# Reshaping a minibinder for nitrogen regulatory protein P-II

The starting design is a 76-residue minibinder aimed at nitrogen regulatory protein P-II. Every structure and every change in binding described here is computed, not measured.

Target sequence: MKKIEAIIRPTKLDEVKEALNRIGVRGMTVTQVAGCGLQKGKKGFYRGSEYTIDLLPKVKIEVVVADSLVDDLLKVITDQVRSGEIGDGKIFVSPIENVVRIRTGETGDGAL

Starting binder: GRITVVIIDFDDFGLRFEADVDEDELSPDRPKTFTAVQPDPDDPDKEIVFIITIFKEGGRLRARLRIFRRRRRHHH

Co-folded model of the target and the binder:
């Protein structure tokens, strides 16, 4: 099992939700966040230079899926969100040891 | 009110920074400062330090970043 955390533009949330529903993923948590990505090519500013950025509205989508669905999930999210511009977002994948469905006591992939 | 701040370095370092702050307590005179440290992907003897100061100015939530490399501490 893996946790997928996608941080994306708010304007893409409905498209991602719809696409996830089509592949059978319906349980998710959505959190509004304030965020920014650091720009490519800033490695030369390591001399303690400071720069200021605006923190912009983003959304974080969290979902847990079976290992077999991860690649399809990543492709679906990426296809809906990618514009090629800075601020498209990032997806984090992390292991989940176990899941328990509170209503039934089911565990593991069967609790998903 | 409280918000979650997320700062992501897409290209250079793989930074993922996440923290909760209370934006009602933020002002130019009362910022909130965090330090994040991670391995330098290009040099195993170094680490990258991010000093992240979050503040609110003119109704906007902003972050000031200072980024530098230092040698890793030897704790083996």
């Amino acid at each position: 099992m893996k946790k997928i955390e996608a941080i994306i533009r708010p304007t893409k949330l409905d498209e991602v939700k719809e696409a996830l529903n089509r592949i059978g993923v319906r349980g998710m948590t959505v959190t509004q966040v304030a965020g920014c990505g650091l720009q490519k090519g800033k490695k030369g500013f390591y001399r303690g230079s400071e720069y200021t950025i605006d923190l912009l509205p983003k959304v974080k989508i969290e979902v847990v899926v079976a290992d077999s669905l991860v690649d399809d999930l990543l492709k679906v999210i990426t296809d809906q969100v990618r514009s090629g511009e800075i601020g498209d977002g990032k997806i984090f994948v992390s292991p989940i040891e176990n899941v328990v469905r509170i209503r039934t006591g089911e565990t593991g992939d069967g609790a998903l | 009110g409280r918000i979650t701040v997320v700062i992501i370095d897409f290209d250079d370092f793989g930074l993922r920074f996440e923290a909760d702050v209370d934006e009602d307590e933020l002002s130019p005179d009362r910022p909130k400062t965090f330090t994040a440290v991670q391995p330098d992907p290009d040099d195993p003897d170094k680490e990258i330090v991010f000093i992240i100061t979050i503040f609110k100015e003119g109704g906007r939530l902003r972050a000031r970043l200072r980024i530098f490399r230092r040698r890793r501490r030897h704790h083996h």

The binder grips the target by pairing strands. In its first strand, Thr4, Val6 and Ile8 make backbone hydrogen bonds with target Ala34 and Cys36. In its fifth, Leu61, Ala63 and Leu65 pair with target Leu55, Ile53 and Tyr51. Binder Glu18 and Arg62 add salt bridges to target Lys60 and Asp54.

Each mutant is built on the baseline, the best design so far, and compared with it. All swaps are in the binder.

## 1. Val6Ala + Ile8His + Asp42Glu

In the first strand, Val6 touches target Ile7 and Val33, and Ile8 touches target Ile7, Lys90 and Phe92. Loop residue Asp42 has no lasting partner.

With these swaps in place, the binder is predicted to match the baseline, which stays. Ala6 loses target Ile7, His8 loses the backbone bond to target Cys36, and Glu42 gains a salt bridge to target Lys43. Losses and gain may cancel.

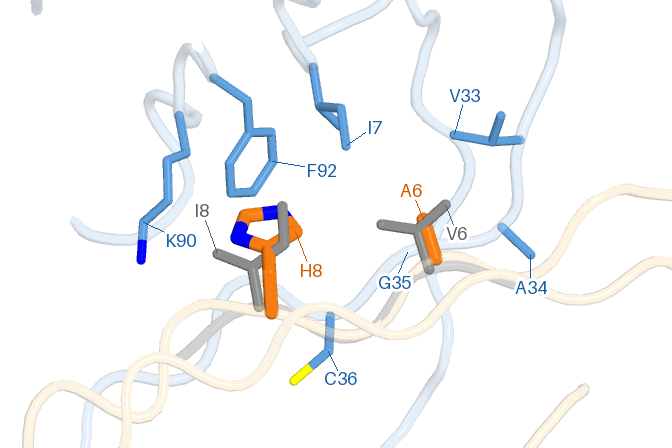
Ile8His and Val6Ala near target Ile7, Val33 and Phe92, with old side chains gray, new ones orange and target residues blue. Each close-up shows one of several predicted models, with close polar atoms joined by dashes; a bond that most other predictions lack is treated as absent in the text.

## 2. Ile7Phe

Binder Ile7, in the first strand, rests against target Leu55.

Benchmarked against the baseline, Ile7Phe ranks higher for predicted binding and replaces it. The strand slips along by one residue: Phe7 now bonds to the backbone of target Ala34 and Cys36 and touches target Ile7 and Phe92. Binder Val5 takes over Thr4's role, and Val6 turns toward target Leu55. Neighbors in a strand point opposite ways, so this change of register reassigns side chains along its length, and probably underlies the gain.

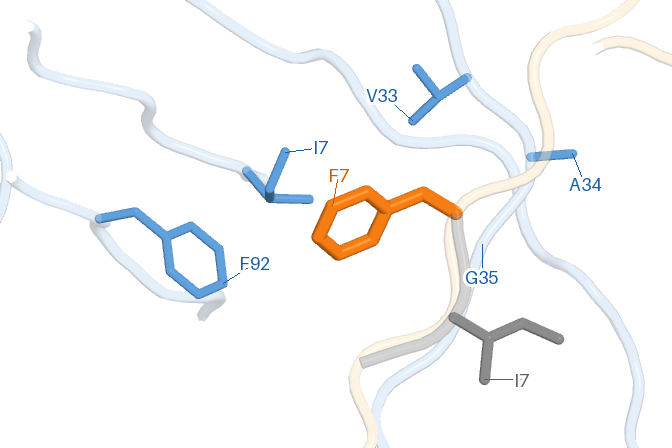
Ile7Phe near target Ile7, Val33 and Phe92, with the old binder laid onto the new pose.

## 3. Asp11Gln + Arg16Gly + Arg62Glu

Loop residue Asp11, second-strand Arg16 and fifth-strand Arg62 form salt bridges with target Lys90, Glu5 and Asp54, respectively. Arg16 also touches target Phe92.

The thing to know about this trio is that it weakens the modelled interaction, so it is dropped. All three bridges vanish, Gly16 leaves target Phe92, and Glu62 brings negative charge near target Asp54. Any of these could contribute.

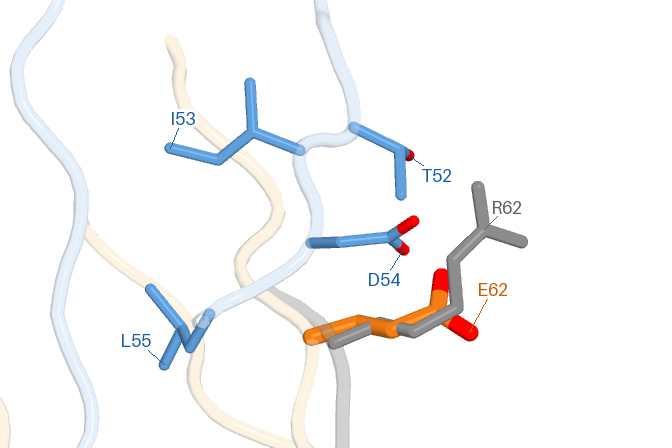
Arg62Glu beside target Thr52, Ile53, Asp54 and Leu55.

## 4. Phe10Leu

Phe10, late in the first strand, leans on target Leu38.

This mutant preserves predicted binding, and the baseline stands. Leu10 reaches the same target residue, suggesting that a smaller hydrophobic side chain suffices.

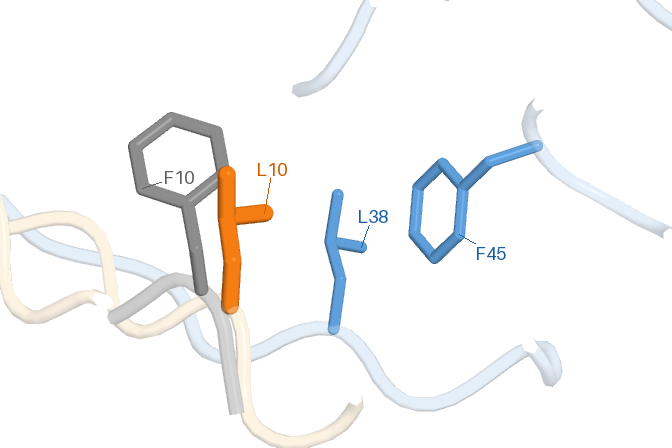
Phe10Leu with target Leu38 and Phe45.

## 5. Val5Ser

Val5 touches target Val33 and pairs through its backbone with target Ala34.

There is reason to expect that Val5Ser makes binding neither stronger nor weaker, so it is not kept. Ser5 gives up the packing but holds the backbone bond, while binder Ile3 settles against target residues 32 to 34. The backbone may matter more here than the side chain.

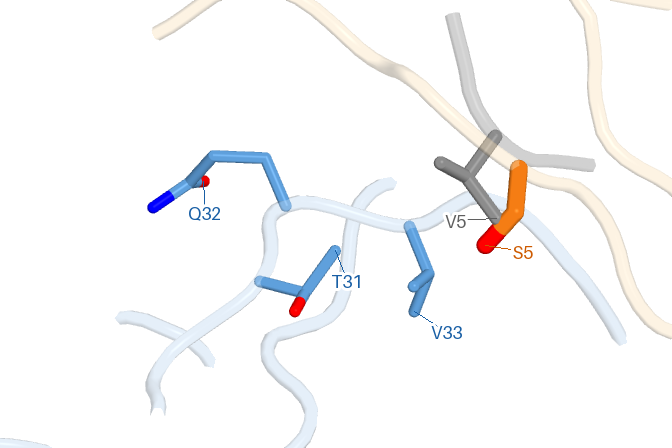
Val5Ser beside target Thr31, Gln32 and Val33.

## 6. Arg60Ala + Ala63Pro + Leu65Met

In the fifth strand, Arg60 grazes target Asp54. Ala63 pairs with target Ile53 and nestles against it and Leu55. Leu65 pairs with target Tyr51 and touches target Leu38 and Ile53.

With these swaps, the binder is predicted to fall far below the baseline and is discarded. No reliable pose emerges, so there are no new contacts to read. Proline is a plausible suspect because it lacks the amide hydrogen used in strand pairing, but it is not tested alone.

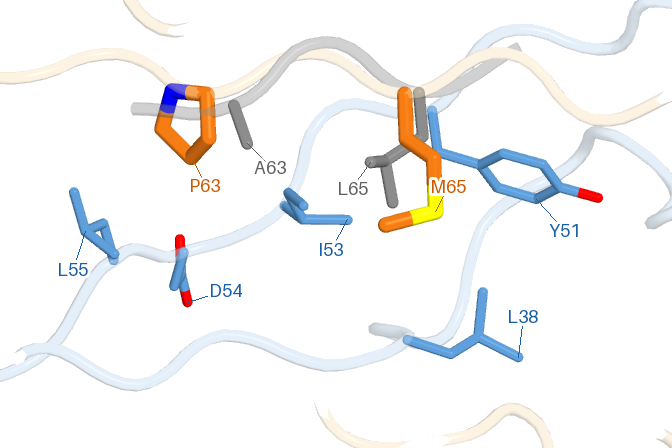
Leu65Met and Ala63Pro with target Leu38, Tyr51, Ile53 and Leu55.

## 7. Phe7Thr

Phe7 touches target Ile7 and Phe92 and pairs with target Ala34 and Cys36.

Against the baseline, Phe7Thr ranks about equally for predicted binding and is set aside. Thr7 keeps both backbone pairings and touches target Val33 instead. The shifted register survives without the ring, so the earlier gain probably owes more to strand placement than to aromatic packing.

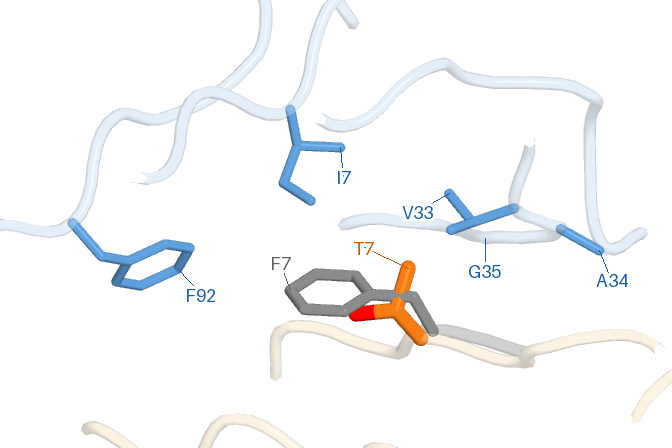
Phe7Thr among target Ile7, Val33, Ala34 and Phe92.

## 8. Phe7His + Asp12Ser + Arg62Glu

Phe7 lies against target Ile7 and Phe92, loop residue Asp12 touches target Lys42, and Arg62 bridges to target Asp54.

These swaps leave the modelled interaction about as strong, and the baseline holds. His7 keeps the strand pairing, and Ser12 bonds to the backbone of target Lys40. Glu62 again sits near target Asp54, so that charge reversal alone seems unlikely to explain mutant 3.

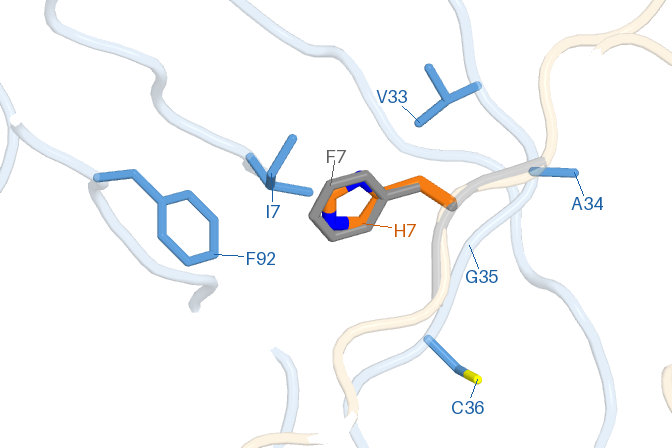
Phe7His near target Ile7, Val33, Cys36 and Phe92.

## 9. Arg62Met + Arg66Phe + Arg69Asn

Along the fifth strand, Arg62 bridges to target Asp54, Arg66 touches target Glu50, and Arg69 brushes target Lys43.

Predicted binding is preserved in this mutant, which is not adopted. Phe66 spreads over target Gly48, Ser49 and Glu50, while Met62 makes only glancing contact and Asn69 none that lasts. The salt bridge at position 62 again looks dispensable.

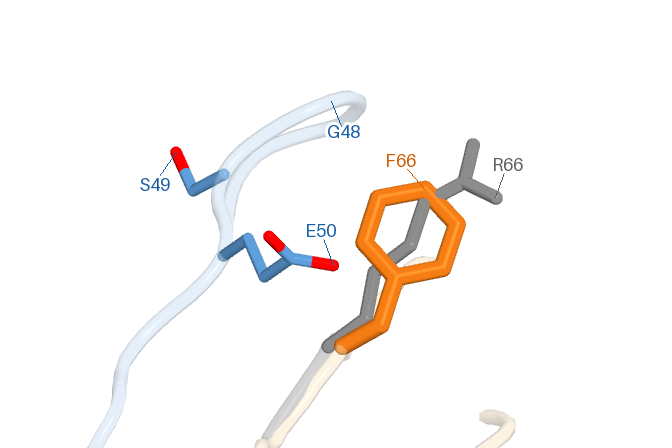
Arg66Phe beside target Gly48, Ser49 and Glu50.

## 10. Ile8Leu + Arg16Asp + Arg69Met

Ile8 now touches target Cys36 and Leu55. Arg16 contacts target Glu5 and Phe92, and Arg69 skims target Lys43.

There is reason to expect weaker binding from this set, and it is dropped. Asp16 bridges to target Lys90 and Met69 finds target Tyr46. However, Leu8 faces target Ile7 and Phe92, and binder Val5 loses its pairing. The strand appears to slip back toward its starting register, which may outweigh the new contacts.

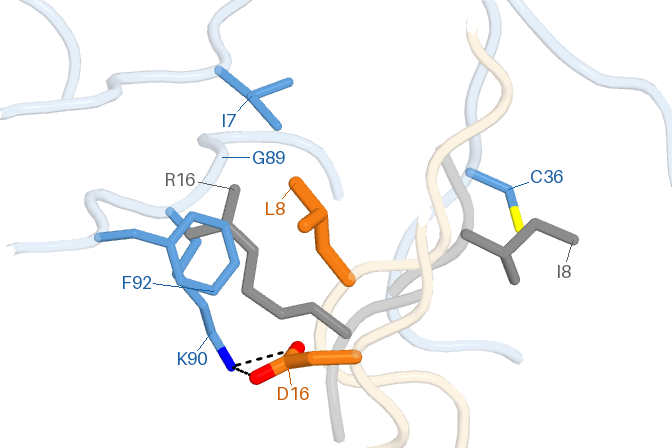
Ile8Leu and Arg16Asp near target Ile7, Lys90 and Phe92, with the old binder laid onto the new pose.

## 11. Ala63Arg

Ala63 pairs with target Ile53 and tucks its methyl group against target Ile53 and Leu55.

With Ala63Arg in place, the binder is predicted to underperform the baseline by a wide margin and is discarded. Arg63 keeps its pairing and reaches target Cys36, but binder residues 5 and 7 lose their backbone bonds to target Ala34. A long, charged side chain in this hydrophobic spot probably pries the first strand loose.

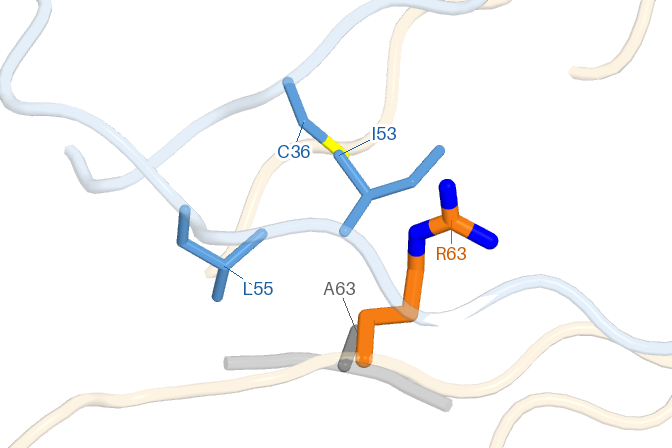
Ala63Arg against target Cys36, Ile53 and Leu55.

## 12. Val5Lys + Asp9Asn + Glu18Ala

Val5 touches target Val33. First-strand Asp9 pairs with target Cys36 and Leu38 and bridges to target Lys90, while second-strand Glu18 bridges to target Lys60.

This variant ranks far below the baseline for predicted binding and is not kept. Lys5 and Asn9 retain their backbone bonds, but both salt bridges disappear. Removing two acids and adding a lysine likely suits this lysine-bearing surface poorly, though the shares cannot be separated.

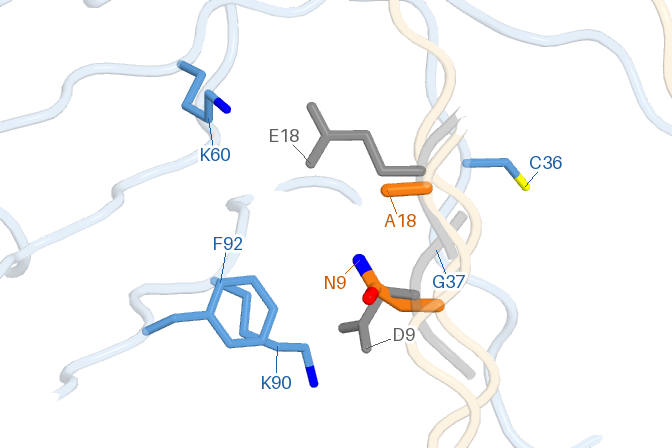
Asp9Asn and Glu18Ala near target Cys36, Lys60 and Lys90.

## 13. Val5Pro + Asp9Glu + Glu23Ala

Val5 pairs with target Ala34, Asp9 bridges to target Lys90, and loop residue Glu23 has no regular target contact.

Together these swaps weaken the modelled interaction, so the baseline stays. Pro5 and Glu9 reproduce the old contacts, leaving the decline without a clear explanation. Binder Ile8 and Ile54 do lose some packing, and proline may strain the strand.

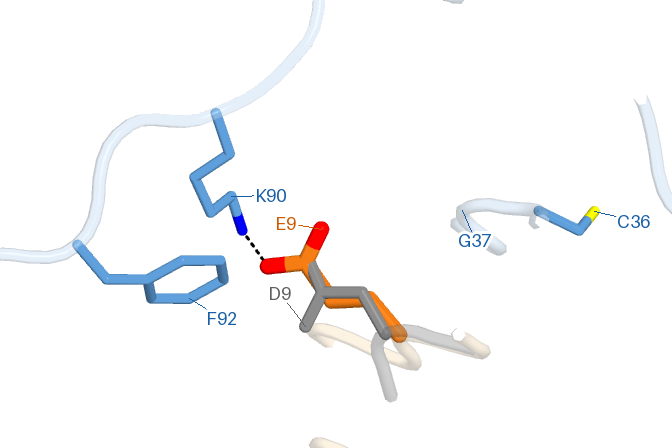
Asp9Glu beside target Cys36, Gly37, Lys90 and Phe92.

## 14. Val5Leu + Phe7Tyr + Ala63Asn

Val5 touches target Val33, Phe7 touches target Ile7 and Phe92, and Ala63 sits against target Ile53 and Leu55.

Predicted binding is diminished in this mutant, which is dropped. Leu5 and Tyr7 keep the earlier contacts, whereas Asn63 trades its hydrophobic packing for another hydrogen bond to target Ile53's backbone. That makes Asn63 the likeliest cause, consistent with the other swaps there.

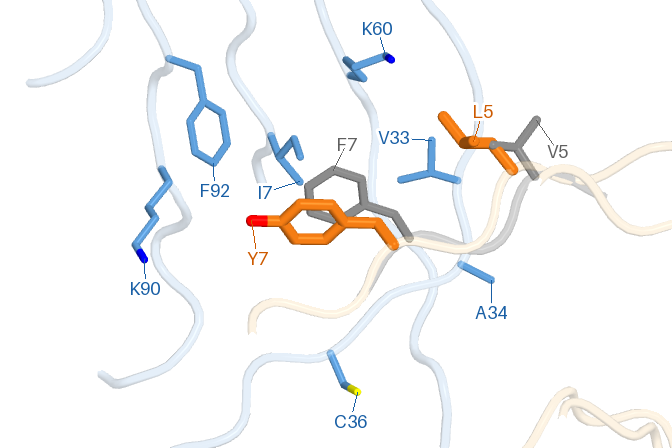
Phe7Tyr and Val5Leu near target Ile7, Val33 and Phe92.

## 15. Val6Ile + Phe7His + Arg64Gln

Val6 rests on target Leu55, Phe7 on target Ile7 and Phe92, and fifth-strand Arg64 on target Glu50.

There is reason to expect about the same binding here, and the baseline remains. Ile6 and His7 hold their predecessors' contacts, while Gln64 only brushes the target. Keeping the first strand's pairing and packing probably explains the tie.

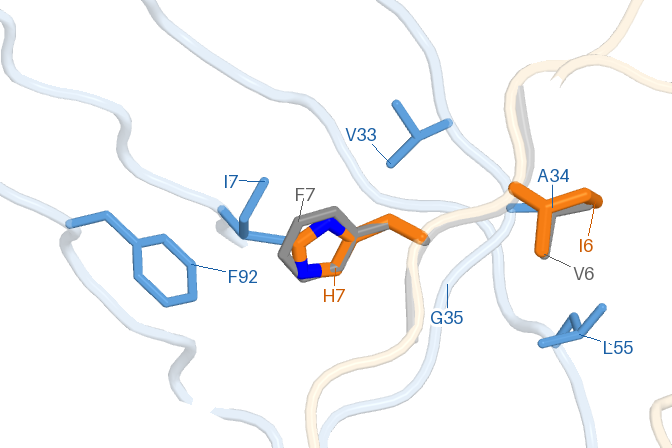
Phe7His and Val6Ile with target Ile7, Val33, Leu55 and Phe92.

## 16. Asp12Gly + Arg64Gln + Arg69His

Asp12 touches target Lys42, Arg64 touches target Glu50, and Arg69 grazes target Lys43.

With these swaps, the binder is predicted to match the baseline, so none is retained. Gly12 nearly loses contact, Gln64 hydrogen-bonds to target Glu50, and His69 meets target Tyr46. These outlying positions seem tolerant.

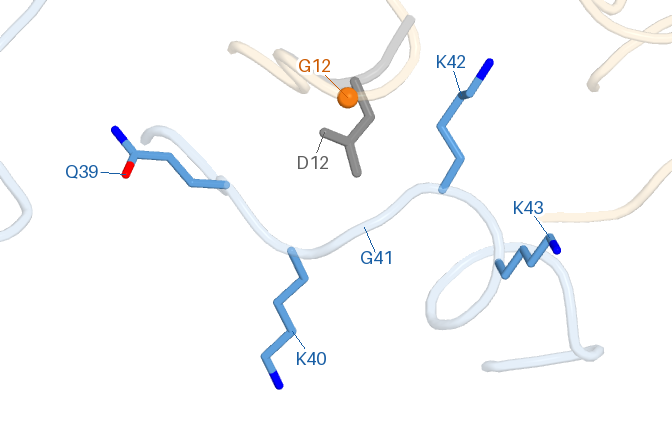
Asp12Gly beside target residues Gln39 through Lys43.

## 17. Val5Thr + Asp11Glu + Leu65Val

Val5 touches target Val33, Asp11 bridges to target Lys90, and Leu65 touches target Leu38 and Ile53.

Benchmarked against the baseline, this variant ranks higher for predicted binding, and all three swaps carry forward. Thr5 keeps valine's contacts. Glu11 retains the bridge, adds a backbone bond to target Leu38 and touches target Gln39. Val65 withdraws from target Ile53, which binder Ile8 now reaches. Extended pairing and repacking may both help, but no swap is isolated.

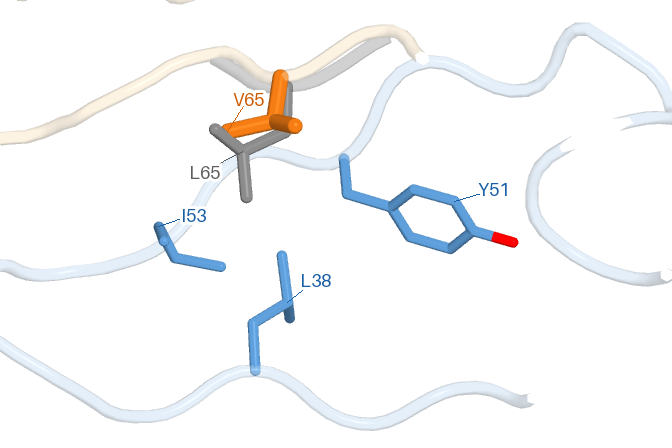
Leu65Val with target Leu38, Tyr51 and Ile53.

## 18. Arg16Phe + Gly58Asn + Phe68Tyr

Arg16 bridges to target Glu5 and touches target Phe92. Loop residue Gly58 has no persistent target contact, and fifth-strand Phe68 skims target Tyr46.

This combination strengthens the modelled interaction and becomes the baseline. Phe16 covers target Ile7 and Phe92, while binder Phe7 leaves Phe92 and packs along target Ala34 to Cys36. Glu11 loses its salt bridge. Asn58 and Tyr68 make no lasting contacts, so covering the hydrophobic patch is the likeliest benefit, although their indirect effects cannot be excluded.

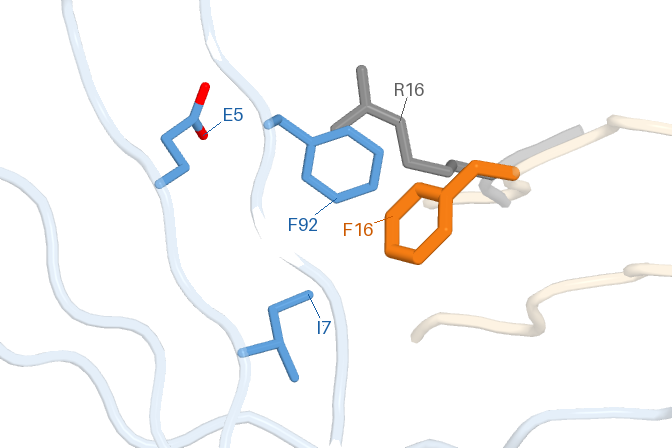
Arg16Phe near target Glu5, Ile7 and Phe92.

## 19. Pro41Lys + Val65Ile + Arg69Gln

Loop residue Pro41 brushes target Lys42, Val65 pairs with target Tyr51, and Arg69 now touches target Tyr46.

Predicted binding is preserved, and the baseline stands. Lys41 finds no partner and Gln69 keeps arginine's contact. Ile65 gains target Ile53 just as binder Ile8 loses it, apparently an even trade.

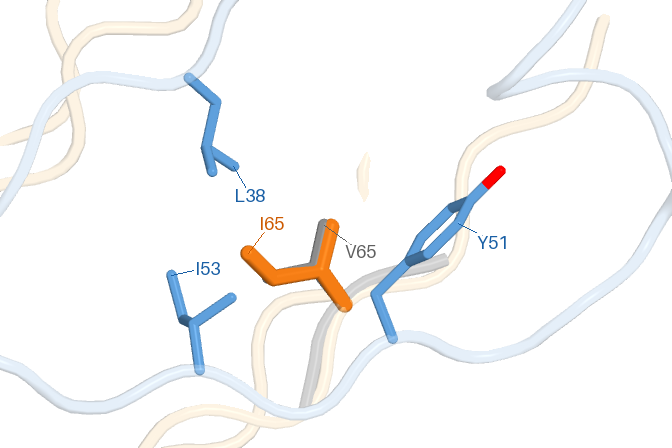
Val65Ile with target Leu38, Tyr51 and Ile53.

## The final design and what the target wants

The best design is mutant 18, carrying Val5Thr + Ile7Phe + Asp11Glu + Arg16Phe + Gly58Asn + Leu65Val + Phe68Tyr. Its predicted binding is far better than the starting design's, and its interface is modelled with confidence.

Final binder: GRITTVFIDFEDFGLFFEADVDEDELSPDRPKTFTAVQPDPDDPDKEIVFIITIFKENGRLRARVRIYRRRRRHHH

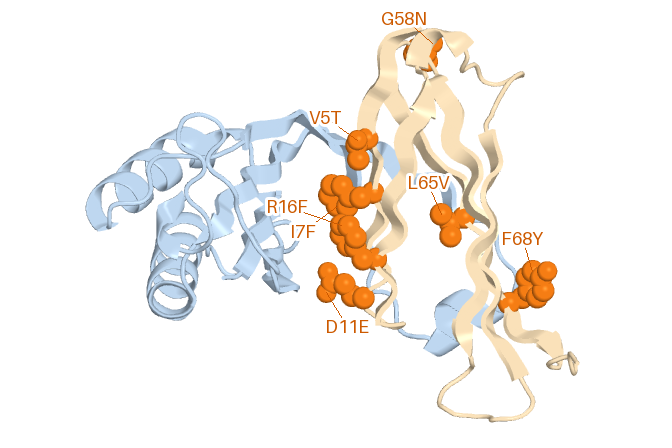
The final complex, with the target pale blue, the binder pale orange and side chains that differ from the start as orange spheres.

Above all, the predictions favor two paired strands. Binder positions 5, 7, 9 and 11 bond to target Ala34, Cys36 and Leu38, while binder positions 61, 63 and 65 bond to target Leu55, Ile53 and Tyr51. Position 7 accepts phenylalanine, threonine or histidine in this register, and position 5 accepts valine, serine or threonine.

The favored packing uses hydrophobic side chains at binder positions 6, 8, 10 and 65 around target Leu38, Ile53 and Leu55, with a small alanine at 63. Less certainly, since these were changed only in groups, the predictions favor phenylalanine at 16 over target Ile7 and Phe92, and acids at 9 and 18 facing target Lys90 and Lys60. Binder positions 12, 62, 64 and 69 look forgiving.

The predictions argue against a bulky or polar residue at 63, proline in either paired strand, removing both acids together, and changes that return the first strand to its starting register.